# Fitting a nanobody to an Xre family antitoxin

The target is the Xre family antitoxin component of a toxin-antitoxin system.

Target sequence: MTTQQTTQTMKPATAAKKLGVYLEATPAEFREGVVSRAELNALQADPPAWLQELRRNGPHPRPVVAAKLGVSIAGLARGGVTEPLTTEQIEALKDDNPEWLRKERATQADVRKQNARIKKRDAERAAGQD

Starting nanobody: QVQLVESGGGLVQAGDSLTLSCAASGRTSRIKATGWFRQHPGKEREFVASIRRSGGSTYYADSVKGRFTISRDDVKNMVYLQMNSLKPEDTAVYYCAAKSSSLVTDQEPFYAYWGQGTQVTVSS

The site of interest on the target combines helical residues G79, E88, Q89, A92, L93, D96 and W100 with loop residues G80, V81, E83, L85 and P98, mixing nonpolar surface with acidic side chains. Residues are numbered sequentially along each chain, without an antibody numbering scheme.

All structures and binding outcomes here are computed predictions, not measurements. Each mutant is made from the current lead, the best nanobody so far. At first that is the starting design, which cannot be placed reliably on the target.

## The CDR1 and CDR3 loops

Does binding get worse or better with P109Q in CDR3?

Result: Worse, the prediction says. Glutamine removes proline's backbone restraint and may loosen the loop, but neither design has a dependable pose in which to check this.

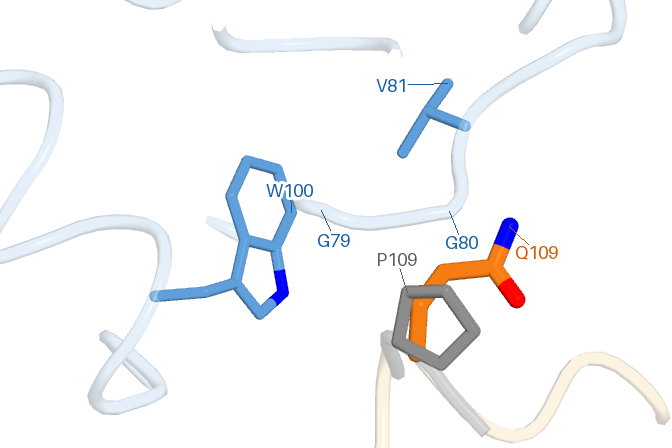
P109Q is shown with target G79, G80, V81 and W100, with the old side chain gray, the new one orange and the target's residues blue. Dashes in these pictures mark polar contacts in a single prediction; the text follows the consensus of the predictions, so the two can differ.

What is the expected binding outcome of R30S in CDR1 with F110L in CDR3?

Result: Probably diminished binding. The binder gives up a positive charge and an aromatic ring. Without a settled pose, contacts cannot show which loss matters.

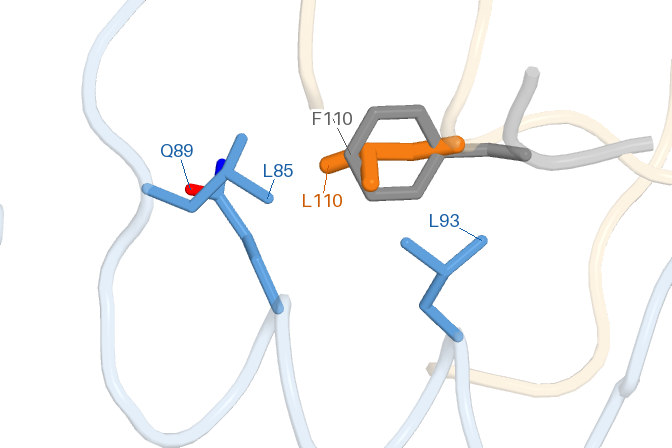
F110L is shown with target L85, Q89 and L93.

How would R30I in CDR1 with Y111L in CDR3 change the interaction?

Result: It is predicted to weaken. Aliphatic side chains replace a charged one and an aromatic one, and the placement remains too uncertain to supply a reason.

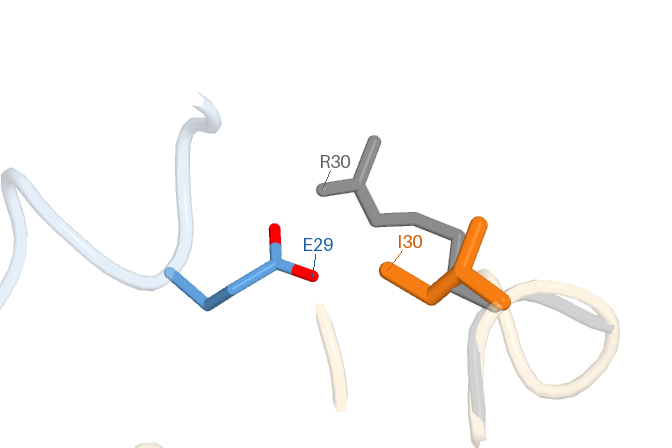
R30I is shown near target E29, with the old binder laid onto the new pose.

Does the CDR3 mutant carrying L103V and F110G hold the target as well as before?

Result: No, it is expected to hold less well. Both mutations remove nonpolar surface that could be buried, though no reliable contacts confirm this reading. The starting design remains the current lead.

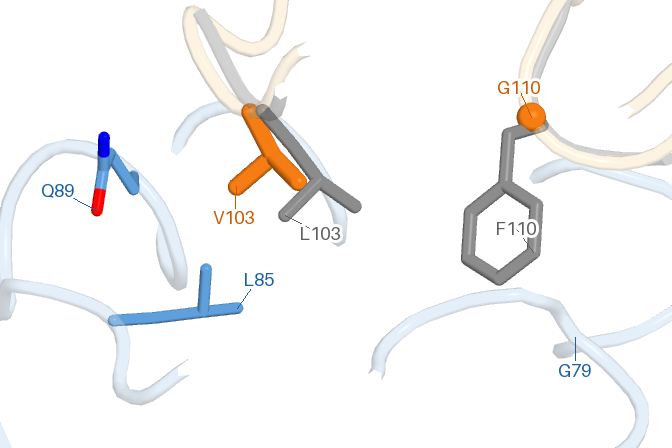
F110G and L103V are shown with target G79, L85 and Q89, with the old binder laid onto the new pose.

If we make R30K in CDR1 and S100G in CDR3, do we lose affinity?

Result: No, predicted affinity rises, and both mutations are carried forward. A credible pose appears, with the backbone of binder G100 hydrogen-bonded to target D96. Binder K30 keeps a positive charge but makes no lasting contact. Glycine may let the loop bend toward the target, although the two mutations are not tested separately.

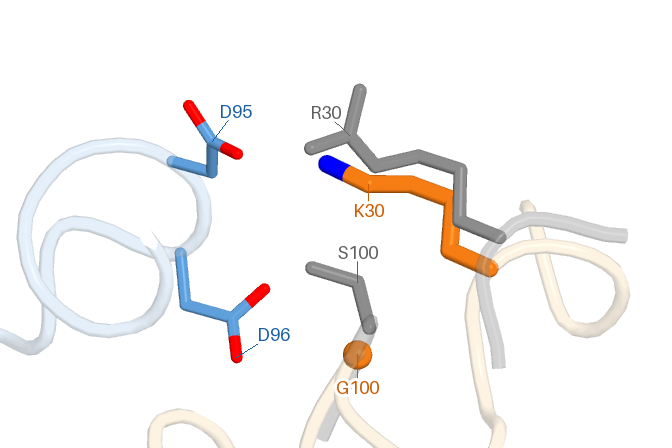
S100G and R30K are shown with target D95 and D96.

## CDR3 and the target's helical surface

Is L103I with A112V an improvement or a regression over the current lead?

Result: A predicted improvement, and this mutant becomes the current lead. Binder L103 rests against target E88 and Q89, while I103 keeps those partners and also reaches target A92. At binder position 112, alanine lies against target P98, whereas valine meets target D96. Side chains that branch close to the backbone may fit this surface more snugly, but either mutation could account for the gain.

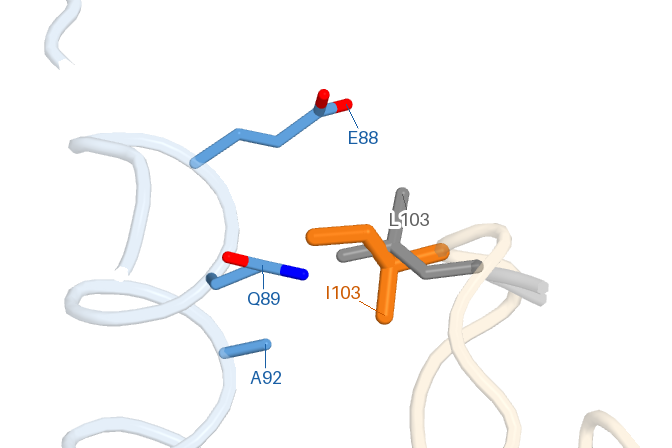
L103I is shown with target E88, Q89 and A92.

Does binding get worse or better with S101T and I103D?

Result: Much worse, by prediction. In the current lead, S101 grazes target A92 and D96, and I103 sits against target E88, Q89 and A92. The mutant has no reliable pose. Aspartate plausibly repels target E88 while giving up nonpolar contact, and threonine's extra methyl may add crowding.

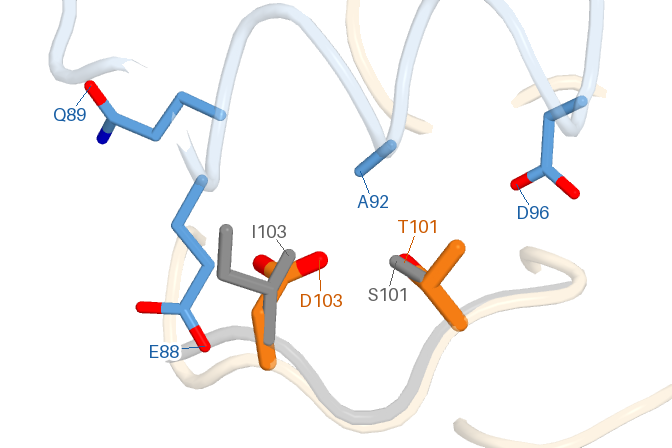
I103D and S101T are shown with target E88, Q89, A92 and D96, with the mutant laid onto the earlier pose.

What binding outcome should we expect from K99H with Q107W?

Result: Binding is expected to diminish sharply. Binder K99 lightly touches target D96, and binder Q107 skims target E83, L85 and Q89, but the mutant cannot be placed with confidence. Histidine is shorter than lysine and mostly neutral, so attraction to the aspartate may fade. Tryptophan may also be too bulky here.

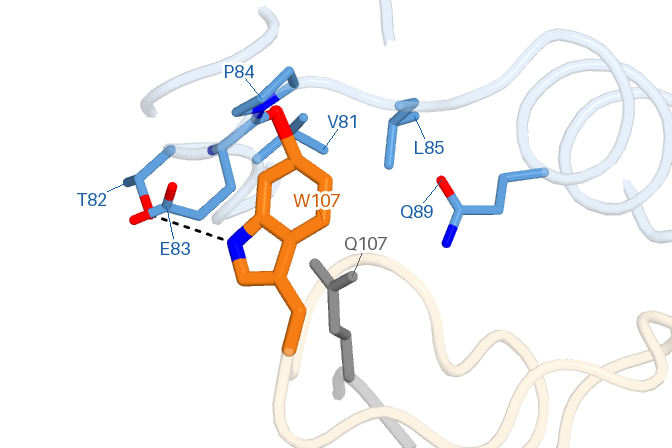
Q107W is shown with target V81, E83, L85 and Q89.

How would K99Q with Y113G change the interaction?

Result: It would greatly weaken the modelled interaction. The positive charge beside target D96 disappears, and the pose becomes uncertain. Binder Y113 has no persistent target contact, so any harm from glycine there is probably indirect, perhaps through poorer support for CDR3. The current lead stands.

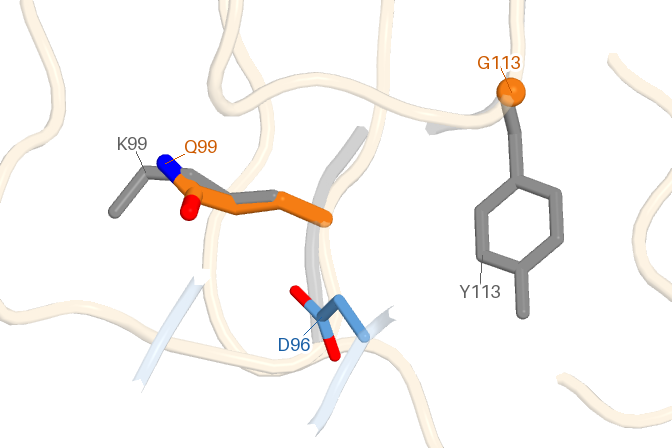
K99Q and Y113G are shown with target D96, with the mutant laid onto the earlier pose.

## CDR2 and the first half of CDR3

Does the CDR2 mutant R52I hold the target as well as before?

Result: Yes, and it is predicted to hold better, so R52I joins the current lead. Neither arginine nor isoleucine consistently touches the target, so direct contacts do not explain the gain. An effect on how the binder's loops settle is possible.

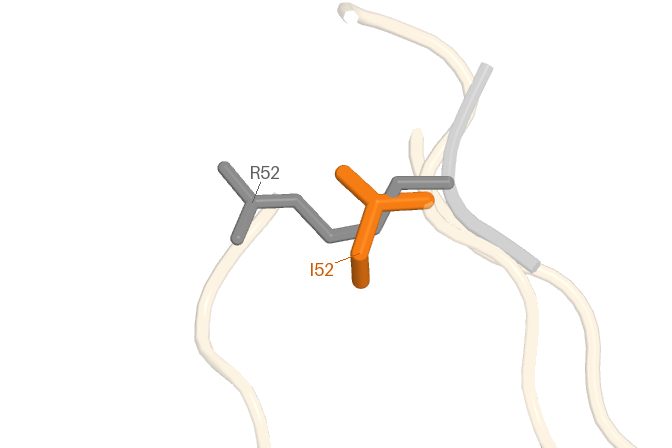
R52I is shown with no target residue close enough to draw.

If we make K99Q and V104D, do we lose affinity?

Result: Yes, predicted affinity falls steeply. In the current lead, K99 brushes target D96 and V104 has no regular partner on the target, while the mutant lacks a convincing pose. Both mutations make CDR3 more negative, which probably suits this acidic site poorly.

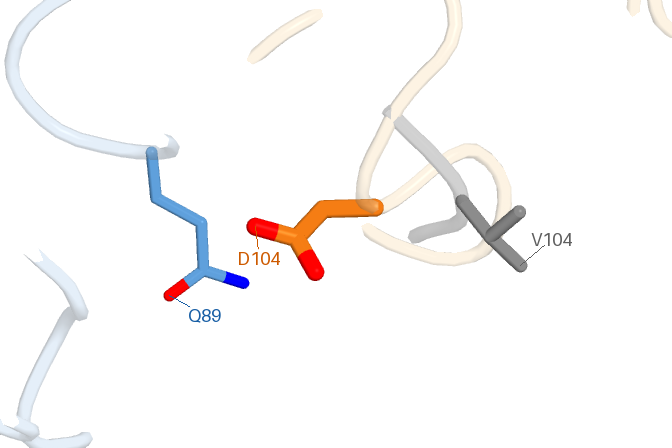
V104D is shown with target Q89, with the mutant laid onto the earlier pose.

## CDR3 around target D96 and W100

Is K99Q with P109Q an improvement or a regression over the current lead?

Result: A large predicted regression. Binder P109 nestles against target G80, V81 and W100, with a backbone hydrogen bond to that tryptophan. The mutant replaces this compact ring with a flexible polar chain, removes the charge near target D96, and has no trustworthy pose. Either change could be responsible.

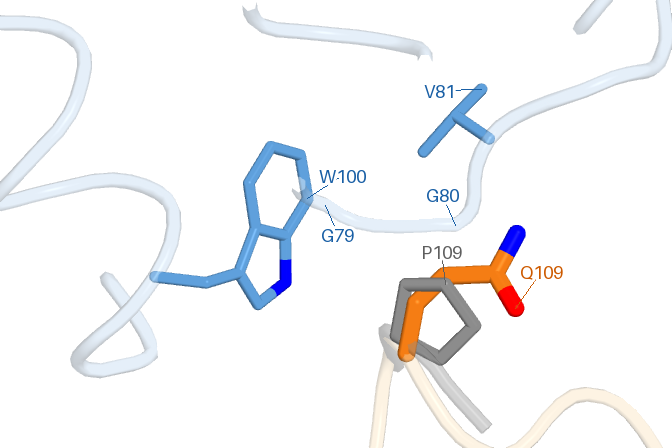
P109Q is shown with target G79, G80, V81 and W100, with the mutant laid onto the earlier pose.

Does binding get worse or better with E108Q and P109Q?

Result: Far worse in the model, with no dependable pose. Binder E108 has no stable target contact to lose, whereas P109 fits against target G80, V81 and W100. Proline's loss is the likelier cause, since P109Q alone also sets back the starting design, but E108Q may contribute.

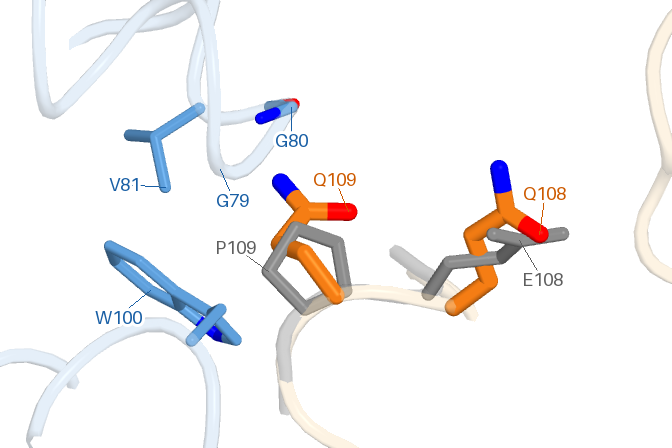
P109Q and E108Q are shown with target G79, G80, V81 and W100, with the mutant laid onto the earlier pose.

What is the expected binding outcome of S101E with Q107N?

Result: Greatly diminished binding is predicted, and the pose is again uncertain. In the current lead, S101 now makes a backbone hydrogen bond to target D96, so glutamate would probably bring like charges together. Shortening binder Q107 may also cost its glancing contacts with target E83, L85 and Q89.

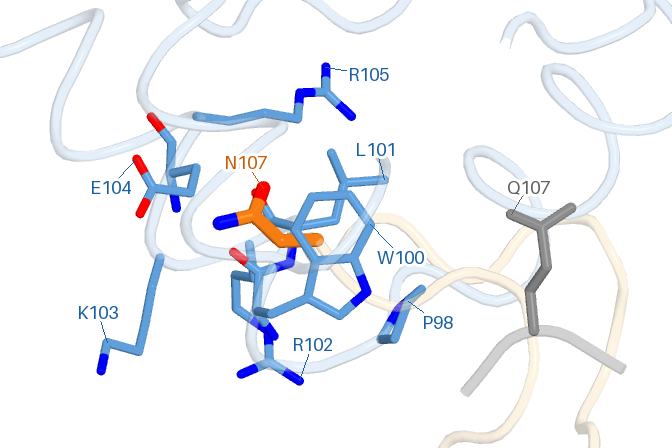
Q107N is shown with target P98 and W100 through R105.

How would K99Q alone change the interaction?

Result: It is predicted to weaken greatly, so the current lead stays. Glutamine brushes target D96 much as lysine does, yet binder I103 loses its contact with target A92. Lysine's charge may therefore help position the loop despite its light touch. This mutation could also explain much of the decline in the paired mutants containing it, leaving the effects of their other mutations unclear.

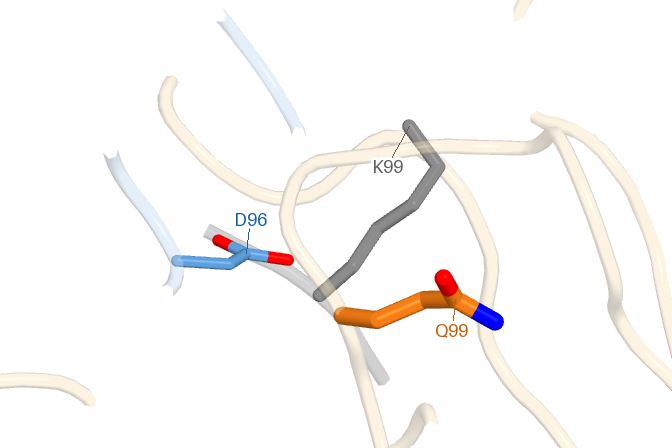
K99Q is shown with target D96.

## The whole interface

The best design overall carries R30K, R52I, S100G, L103I and A112V. Its predicted binding is far better than that of the start, and its interface is modelled with moderate confidence.

Final nanobody: QVQLVESGGGLVQAGDSLTLSCAASGRTSKIKATGWFRQHPGKEREFVASIIRSGGSTYYADSVKGRFTISRDDVKNMVYLQMNSLKPEDTAVYYCAAKGSSIVTDQEPFYVYWGQGTQVTVSS

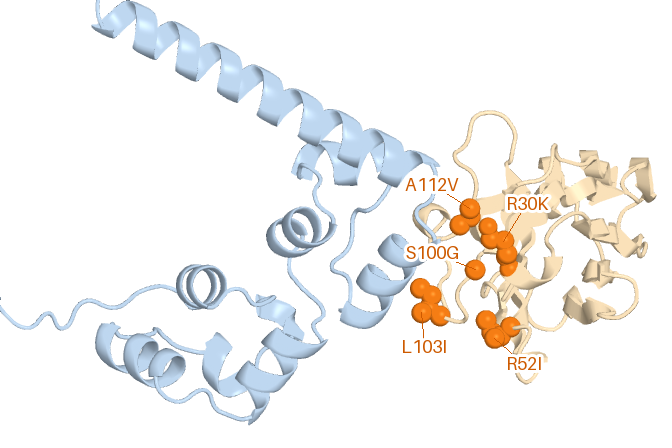
The final complex is shown with the target pale blue, the binder pale orange and the side chains that differ from the start as orange spheres.

The predictions favor an interface carried by CDR3. Small binder residues G100 and S101 offer backbone hydrogen bonds to target D96, while binder V112 rests against it. A nearby lysine at binder position 99 is strongly preferred to glutamine, probably for its charge.

Nonpolar side chains supply the rest of the modelled fit. Binder I103 lies along target E88, Q89 and A92. Binder P109 meets target G80, V81 and W100, and the aromatic ring of binder F110 covers target L85, Q89 and L93. Away from these contacts, isoleucine is favored over arginine at binder position 52.

The predictions argue most directly against replacing binder K99 or P109 with glutamine. They also discourage acidic residues at binder positions 101, 103 and 104, a smaller side chain at 110, and tryptophan or asparagine at 107, although those cautions rest only on paired mutations.